# Side-chain replacements in a nanobody against a DUF1905 protein

The nanobody covers a surface made largely of β-strands on its target, a DUF1905 domain-containing protein from the Patescibacteria group. Aromatic and aliphatic side chains line these strands, alongside a glutamate and a loop bearing a lysine and a leucine.

Target sequence: MFIRSRSKIWLYSGDKAAWHFLTLSNVAAEKLKAAFKQPRRGWGSIPVIVQIGKSQWKTSVFPESKLGIFILPIKAKVRKVENIKHGRTVSFTIEVDRWK

Starting nanobody: QVQLQESGGGLVQAGGSLRLSCAASGSIFNIYSMGWYRQAPGKQRELVAAITNVDILYYANSVKGRFTISRDNAANTVYLQMNSLKPEDTAVYYCNVDILGGPPRFKGYWGQGTQVTVSS

Folding the sequences together gives this model.
């Protein structure tokens, strides 16, 4: 099952390095939670396969527990290959990684 | 550190309106979400409304259609417009700001709270 979402890419500026994130829409987050089945101890990170344009890779989405939101880190290599710049809206698809 | 200054609470008749404000200052470059929680006596603190850095909105079912959250990024301020107030909205309202401190770690900051009292 492929879950589609769109998000404006946003920047986290840490002491050591900058990180780029996408945020799953509410609809996408609910679909992802349903596809991952029941949480055993609440919502931890969910292993996923992500696709943006031609790039596909395995990673995890990370929860913000108070709001039920998931954020998705994007590697620099993917951003370069897909020509993704800060502040742009990115369309992506997610699938639960069954091997995890 | 992050400091939060809340304002706009008070006493109002049922059916009335109030607007809460919360200004964030300090180490605010990585604000992920801003929002409002409330706690009535003897009850657990509950989410009222929140807005993320990419404008995703969250509302408790009990306030949908009556409350509107908004933010002013230039002032790092979040607002809660509360219309059609009911006695069950009586609570202390807390501003909450979540900052992404180190991925994927969130750090929450809370205001001191402002009392909202809705009389019959």
């Amino acid at each position: 099952m492929f879950i589609r979402s769109r998000s404006k890419i946003w920047l986290y500026s840490g002491d050591k390095a900058a990180w780029h994130f996408l945020t799953l829409s509410n609809v996408a987050a609910e679909k992802l939670k349903a596809a991952f089945k029941q949480p055993r101890r609440g919502w931890g990170s969910i292993p996923v396969i992500v696709q943006i344009g031609k790039s596909q890779w395995k990673t995890s989405v990370f929860p913000e527990s108070k709001l039920g939101i998931f954020i998705l880190p994007i590697k620099a290599k993917v951003r370069k290959v897909e020509n993704i710049k800060h502040g742009r809206t990115v369309s992506f698809t997610i699938e639960v990684d069954r091997w995890k | 550190q992050v400091q939060l200054q809340e304002s706009g609470g008070g006493l109002v008749q049922a059916g009335g309106s109030l607007r809460l404000s919360c200004a964030a200052s300090g180490s605010i470059f990585n604000i992920y979400s801003m929002g409002w929680y409330r706690q009535a006596p003897g009850k657990q603190r509950e989410l009222v409304a929140a807005i993320t850095n990419v404008d995703i909105l969250y509302y408790a079912n009990s306030v949908k259609g009556r409350f509107t959250i908004s933010r002013d990024n230039a002032a790092n301020t979040v607002y809660l417009q509360m219309n059609s107030l009911k006695p069950e909205d009586t609570a202390v309202y807390y501003c909450n700001v979540d900052i992404l401190g180190g991925p994927p770690r969130f750090k929450g900051y809370w205001g001191q709270g402002t009392q909202v009292t809705v009389s019959s």

Residues are numbered sequentially along each chain, without an antibody numbering scheme. All structures and effects on binding are computed predictions, plausible but unmeasured.

In the starting complex, CDR1 meets the target's Trp10, Tyr12, Glu64, Ile69 and Ile71, while CDR2 extends from Trp10 to Thr23, Asn26 and Leu67. CDR3 reaches across the target's Tyr12, Trp19, Phe21 and Phe62, and joins framework residues around its Lys66. Each mutant is compared with the incumbent, the best design so far, and its replacements are carried forward only if it improves on that design.

## Y58P

With Y58P in CDR2, predicted affinity falls. Tyr58 hydrogen-bonds to the target's Asn26 and rests against Leu67 and Ile69, whereas the mutant cannot be placed reliably. Proline lacks the aromatic ring and hydroxyl, and may also distort the backbone.

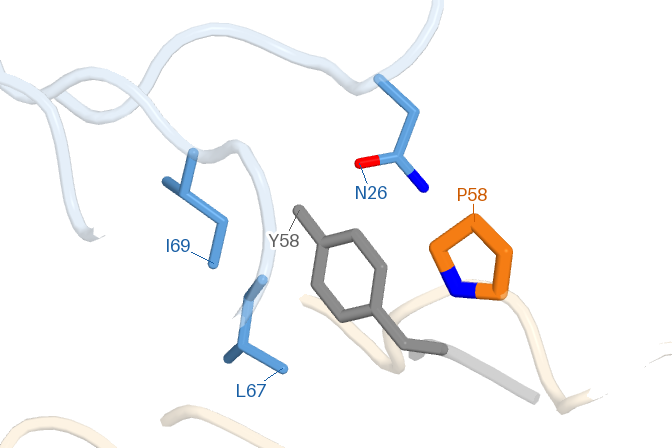
Y58P overlaid on the earlier design's pose, with the old side chain gray, the new one orange, and target residues Asn26, Leu67 and Ile69 blue. Here and below, any dashes link polar atoms that lie close in one sampled model; the text goes by what most predictions agree on, which may be fewer bonds.

## N53M

The CDR2 replacement N53M is predicted to weaken binding. Asn53 lies against the target's Trp10, but no dependable arrangement emerges with methionine. Although methionine often pairs well with aromatic rings, its length may be awkward in this turn.

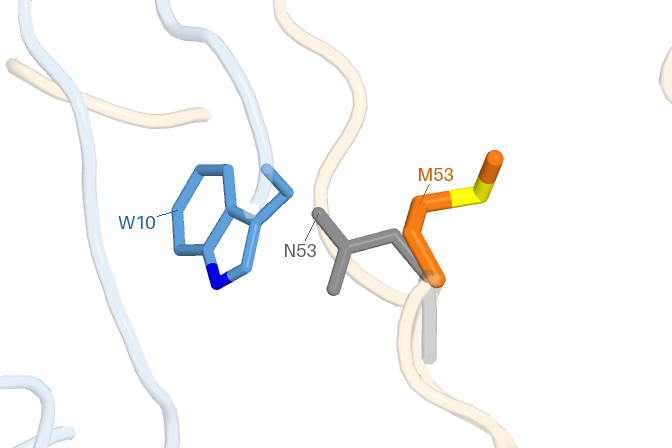
N53M superimposed on the earlier design's pose, beside target Trp10.

## Y32F

Predicted affinity rises with Y32F in CDR1. Phenylalanine keeps the tyrosine's contacts with target Trp10, Glu64, Ile69 and Ile71, suggesting that this mostly nonpolar site suits the ring better without its hydroxyl.

Nearby, binder Ser33 gains a hydrogen bond to target Glu64, binder Leu47 reaches target Lys66, and binder Ile56 shifts from target Thr23 to Ile69. The binder's Asn53 leaves target Trp10, and its Tyr58 loses the hydrogen bond to target Asn26. This mutant becomes the incumbent.

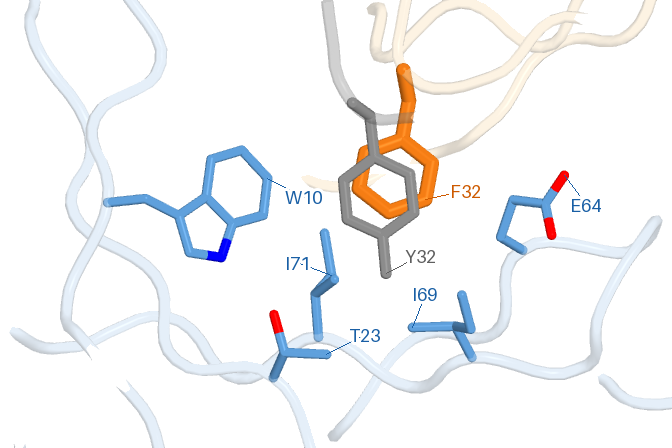
Y32F among target residues Trp10, Thr23, Glu64, Ile69 and Ile71.

## F106L

F106L, in CDR3, is expected to reduce affinity. Phe106 spans the target's Pro63, Glu64 and Ile71, while the leucine mutant's placement is uncertain. Since leucine is also hydrophobic, the breadth of a flat ring may be what matters here.

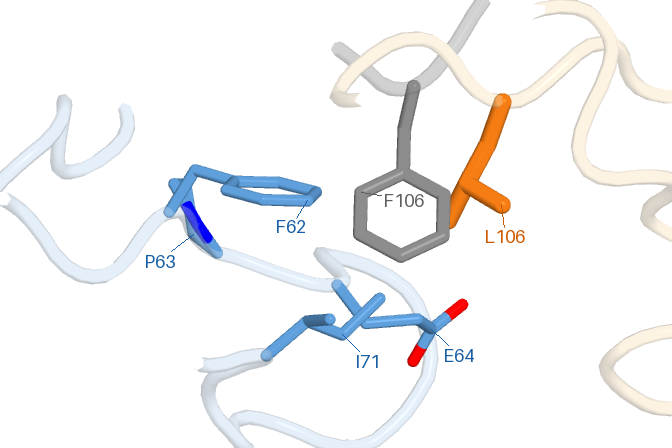
F106L with target residues Phe62, Pro63, Glu64 and Ile71.

## I56V, Y58N and L100G

Combining I56V and Y58N in CDR2 with L100G in CDR3 makes predicted affinity fall sharply. In the incumbent, Ile56 touches target Ile69, Tyr58 touches target Leu67, and Leu100 sits among the target's Trp10, Tyr12, Phe21 and Ile71. The mutant yields no trustworthy complex. Shrinking all three side chains probably removes nonpolar contact, though their separate shares are unknown.

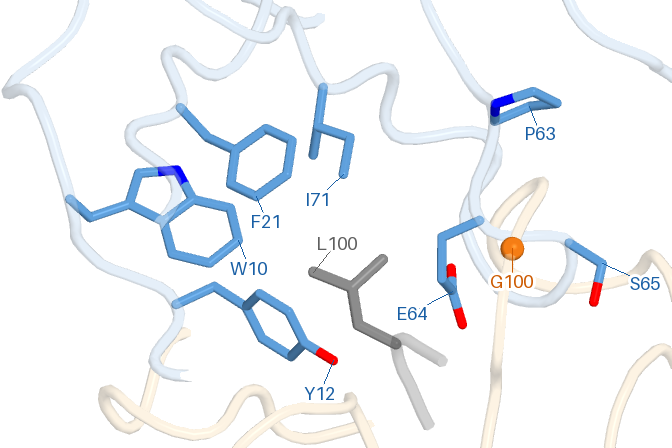
L100G overlaid on the earlier design's pose, near target Trp10, Tyr12, Phe21, Glu64 and Ile71.

## F29I

The CDR1 mutant F29I is predicted to bind far worse. Phe29 only grazes the target's Ser13 and Gly14, and the mutant's position is unresolved, so direct contacts do not explain the loss. The ring may instead support the conformation of CDR1.

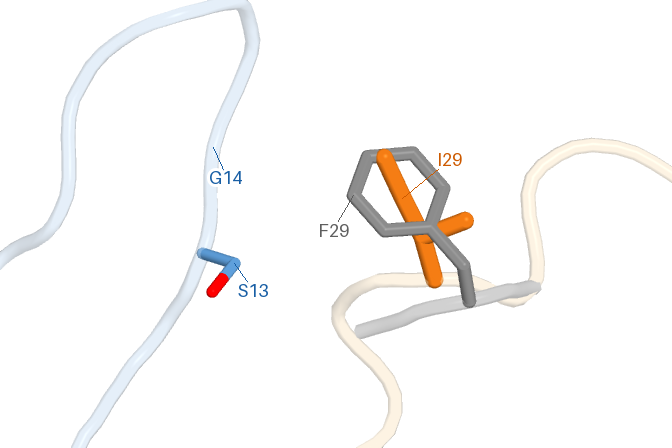
F29I laid onto the earlier design's pose, beside target Ser13 and Gly14.

## L100G

When L100G is made alone in CDR3, predicted affinity decreases. Glycine preserves the backbone hydrogen bond to target Tyr12 but gives up leucine's packing against Trp10, Tyr12, Phe21 and Ile71. New contacts elsewhere, including a hydrogen bond from binder Ser33 to target Lys66, apparently fail to compensate. The loss is milder than when I56V and Y58N accompany it, suggesting that this pair adds a cost of its own.

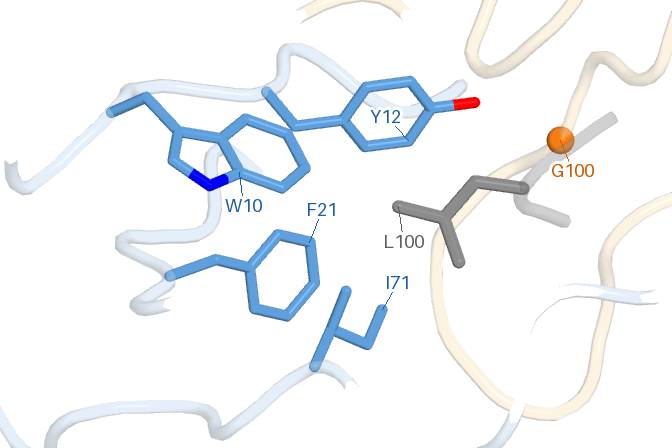
L100G facing target Trp10, Tyr12, Phe21 and Ile71.

## S33E

S33E in CDR1 is predicted to weaken binding greatly. Ser33 hydrogen-bonds to the target's Glu64, and the mutant has no well-defined binding mode. A likely cause is that glutamate puts a larger, negatively charged group beside the target's own carboxylate.

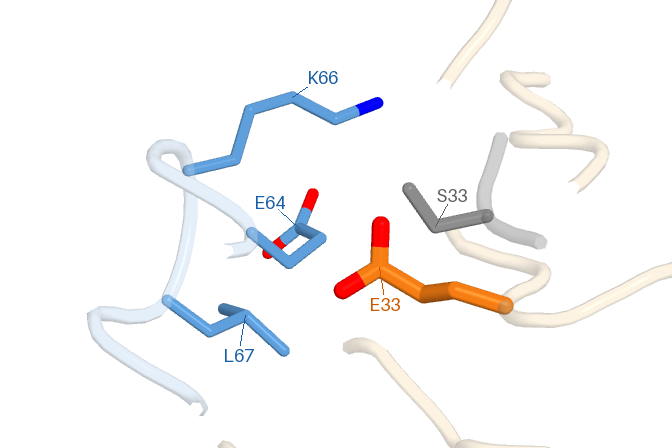
S33E near target Glu64, Lys66 and Leu67.

## D98Y

Predicted affinity falls steeply with D98Y in CDR3. Asp98 lies against the like-charged Glu64 of the target, so removing its charge might seem helpful, yet the tyrosine mutant cannot be positioned with confidence. The ring may be too bulky. The charge may also be useful near target Lys66, with which Asp98 forms a salt bridge in the starting complex.

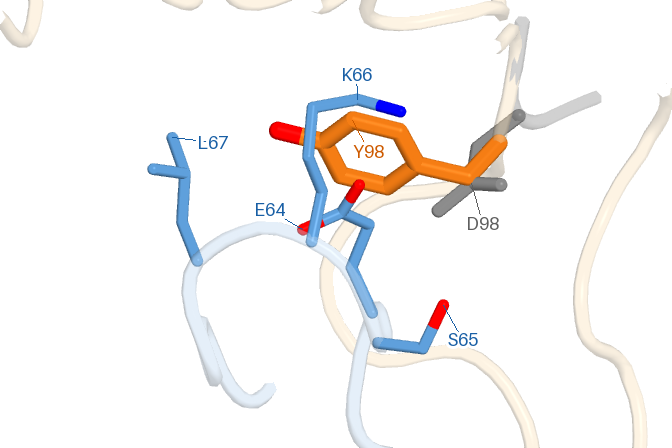
D98Y superimposed on the earlier design's pose, with target Glu64, Ser65, Lys66 and Leu67.

## F29I, A50Q and F106Y

Together, F29I in CDR1, A50Q in CDR2 and F106Y in CDR3 are expected to reduce affinity greatly. Before replacement, Phe29 skims target Ser13 and Gly14, Ala50 abuts target Lys66 and Leu67, and Phe106 covers target Pro63, Glu64 and Ile71. The new contacts cannot be established. Because F29I alone produces a large loss, this mutant says little about the other two replacements.

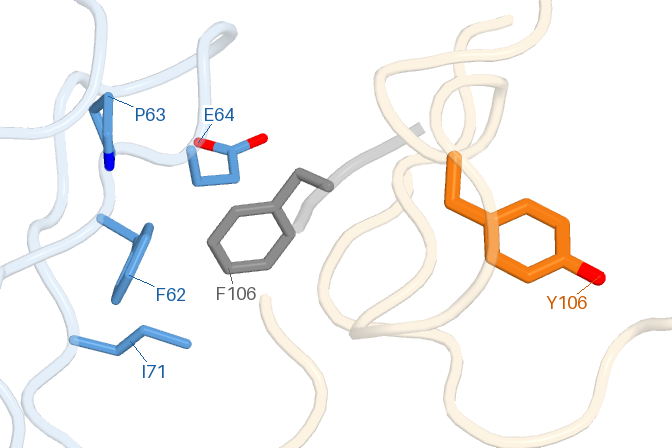
F106Y overlaid on the earlier design's pose, with target Phe62, Pro63, Glu64 and Ile71.

## N30Y

N30Y in CDR1 leaves predicted affinity essentially unchanged. Asn30 touches and hydrogen-bonds to target Tyr12, whereas tyrosine forgoes that bond and leans on both Tyr12 and Trp10. The binder's Ser33 and Asp98 gain hydrogen bonds, while its Pro103 loses contact with target Trp19. These exchanges appear to balance, and the incumbent keeps Asn30.

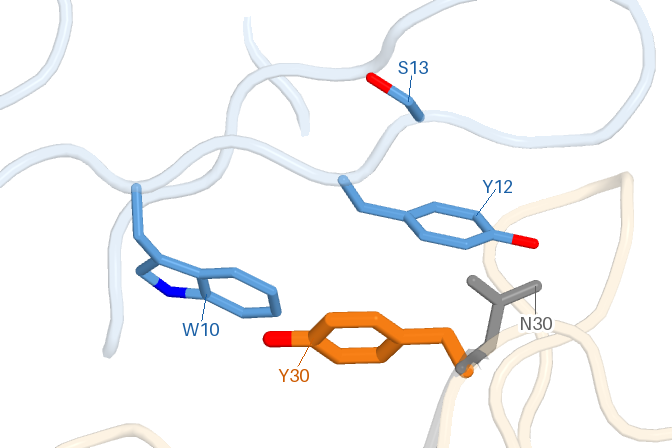
N30Y beside target Trp10, Tyr12 and Ser13.

## F32R, N96S and P104K

A mutant carrying F32R in CDR1 with N96S and P104K in CDR3 is predicted to bind far worse. Phe32 occupies the site around target Trp10 and Ile71, Asn96 hydrogen-bonds to target Lys66, and Pro104 meets target Phe21 and Phe62. No reliable complex is obtained. Charges in two largely nonpolar sites and a shortened hydrogen-bonding side chain could each contribute.

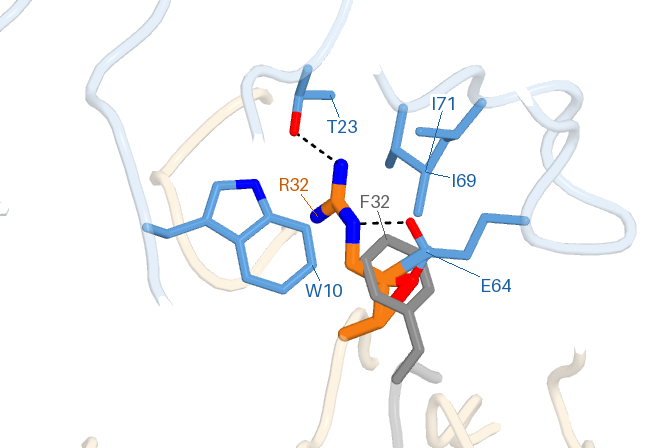
F32R among target Trp10, Thr23, Glu64, Ile69 and Ile71.

## F32N

With F32N in CDR1, predicted affinity decreases sharply. Phe32 bridges the target's Trp10, Glu64, Ile69 and Ile71, and a small polar amide probably cannot fill that space, although the mutant's geometry is uncertain. Read alongside Y32F, this points to a preference for a large nonpolar ring.

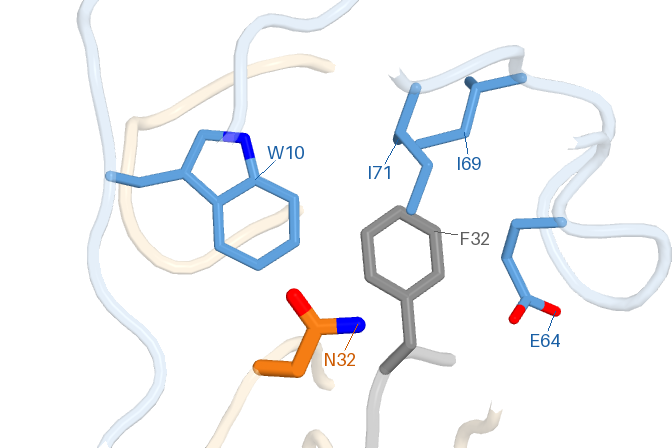
F32N with target Trp10, Glu64, Ile69 and Ile71.

## V54Y

The CDR2 replacement V54Y is expected to reduce affinity substantially. Val54 sits against the target's Trp10, and the prediction does not settle on a placement for the mutant. There may be room here for a compact branched side chain but not for a phenol ring.

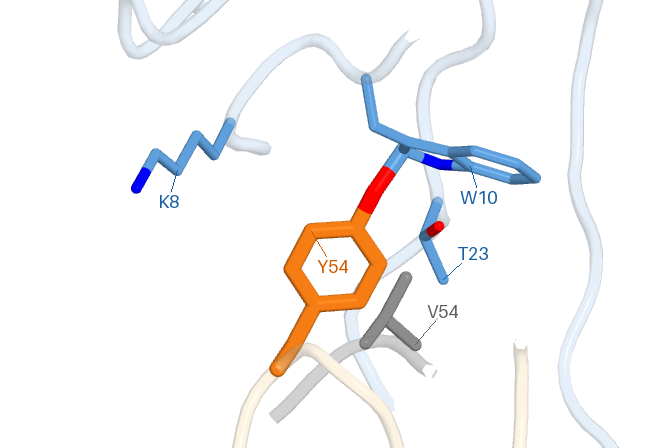
V54Y near target Lys8, Trp10 and Thr23.

## L100P

L100P in CDR3 is predicted to weaken binding. Proline still touches target Tyr12, but loses leucine's backbone hydrogen bond to it and the contacts with Trp10, Phe21 and Ile71. Binder Pro104 also parts from target Phe21. As with glycine, the side chain seems too short to span this patch.

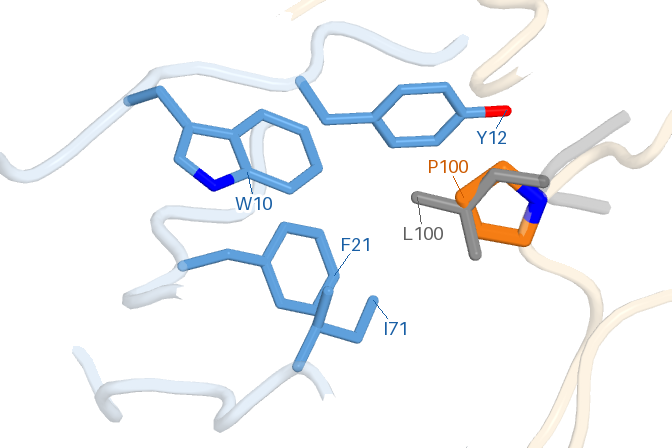
L100P facing target Trp10, Tyr12, Phe21 and Ile71.

## P104F

Predicted affinity increases greatly with P104F in CDR3. Where proline meets the target's Phe21 and Phe62, phenylalanine also reaches Trp19 and Pro73. The larger ring plausibly fills an aromatic patch that proline only partly covers.

Elsewhere, the binder's Asn53, Val54 and Ile56 pick up target Trp10, Lys8 and Thr23, respectively, while the losses include the hydrogen bond from binder Ser33 to target Glu64. The new incumbent carries Y32F and P104F.

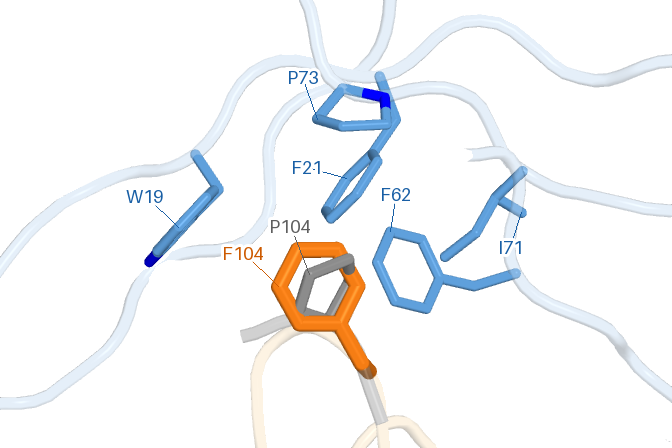
P104F among target Trp19, Phe21, Phe62, Ile71 and Pro73.

## N30D, S33Q and L100I

When N30D and S33Q in CDR1 accompany L100I in CDR3, predicted affinity falls. Asp30 stays against target Tyr12 but lacks asparagine's hydrogen bond to the Ser13 backbone. Gln33 contacts target Leu67, which serine only brushes, and Ile100 retains leucine's contacts with target Trp10 and Tyr12. The missing amide donor at position 30 is one possible cause, but no replacement is isolated.

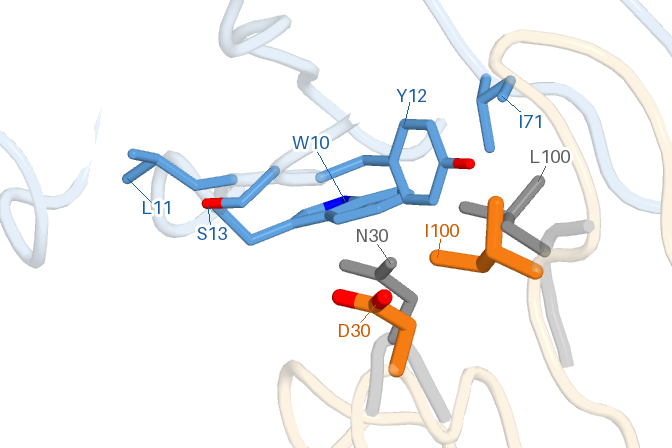
L100I and N30D with target Trp10, Leu11, Tyr12, Ser13 and Ile71.

## Y58I, G102F and F106N

Y58I in CDR2, joined by G102F and F106N in CDR3, is predicted to weaken binding greatly. Position 58 trades target Asn26 for Leu67, and Phe102, like the glycine before it, scarcely reaches target Tyr12. Asn106 loses the ring's contacts with target Pro63 and Ile71 and only skims Glu64. The binder's Pro103 and Phe104 both leave target Trp19, which suggests that CDR3 sits less snugly.

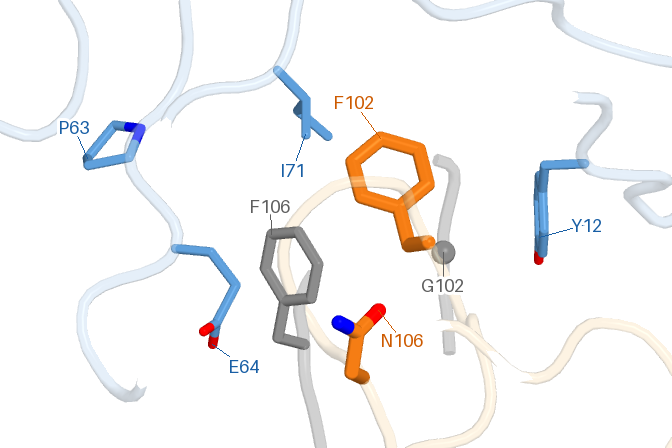
F106N and G102F with target Tyr12, Pro63, Glu64 and Ile71.

## Y58I, L100M and F106Y

Y58I in CDR2, joined by L100M and F106Y in CDR3, is expected to enhance affinity. Position 58 again moves from target Asn26 to Leu67, a suitable partner for isoleucine. Met100 keeps target Trp10 and Tyr12, while Tyr106 retains target Glu64 but not Pro63 or Ile71.

Binder Asn96 gains a hydrogen bond to target Lys66, and binder Phe104 reaches target Ile71. Both gains also occur in the preceding mutant, as does Y58I, so the contrast probably arises from the CDR3 replacements. No single replacement can be credited with the improvement, and all three are carried forward.

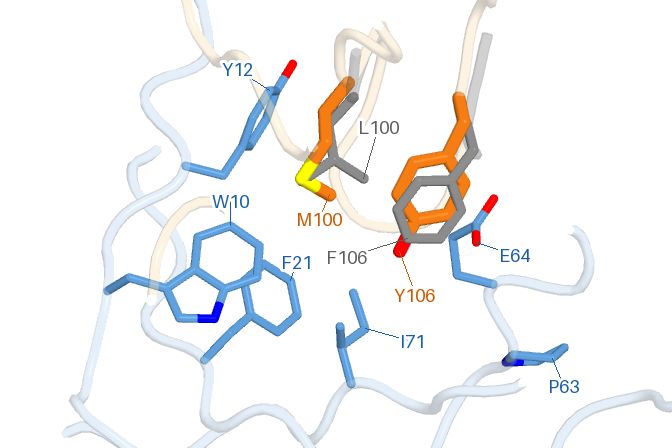
L100M and F106Y with target Trp10, Tyr12, Phe21, Pro63, Glu64 and Ile71.

## Y32F, Y58I, L100M, P104F and F106Y together

The best design overall carries these five replacements. Its interface is modelled with confidence, and it is predicted to bind far better than the starting nanobody.

Final nanobody: QVQLQESGGGLVQAGGSLRLSCAASGSIFNIFSMGWYRQAPGKQRELVAAITNVDILIYANSVKGRFTISRDNAANTVYLQMNSLKPEDTAVYYCNVDIMGGPFRYKGYWGQGTQVTVSS

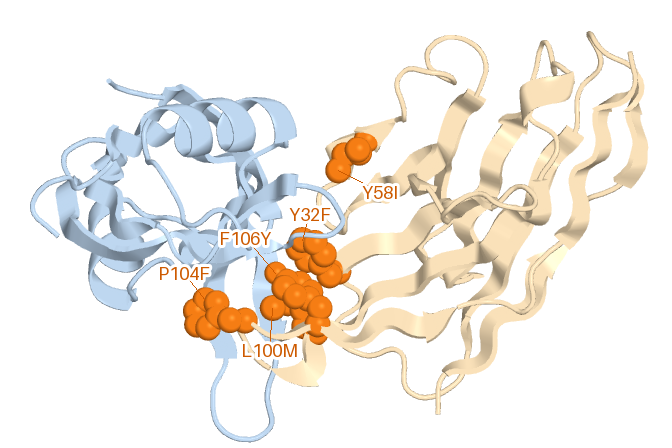
The whole final complex, with the target pale blue, the binder pale orange, and side chains that differ from the start as orange spheres.

The predictions favor nonpolar rings at binder positions 32 and 104 above all. Phe32 fits among the target's Trp10, Ile69 and Ile71, and Phe104 covers its Trp19, Phe21, Phe62, Ile71 and Pro73. Binder position 100 suits a long hydrophobic side chain, leucine or methionine, against target Trp10 and Tyr12. Position 106 suits an aromatic ring over target Glu64, and position 58 accommodates tyrosine or isoleucine near target Leu67.

Around this core, the predictions support keeping the binder's Phe29, its compact Asn53 and Val54, and the polar Asn96 and Asp98 that face target Lys66, although Asn96 is never varied alone. They disfavor an acid at binder position 33, tyrosine at 54 or 98, proline at 58, glycine or proline at 100, and polar, nonaromatic side chains in place of the rings that cover the target's strands.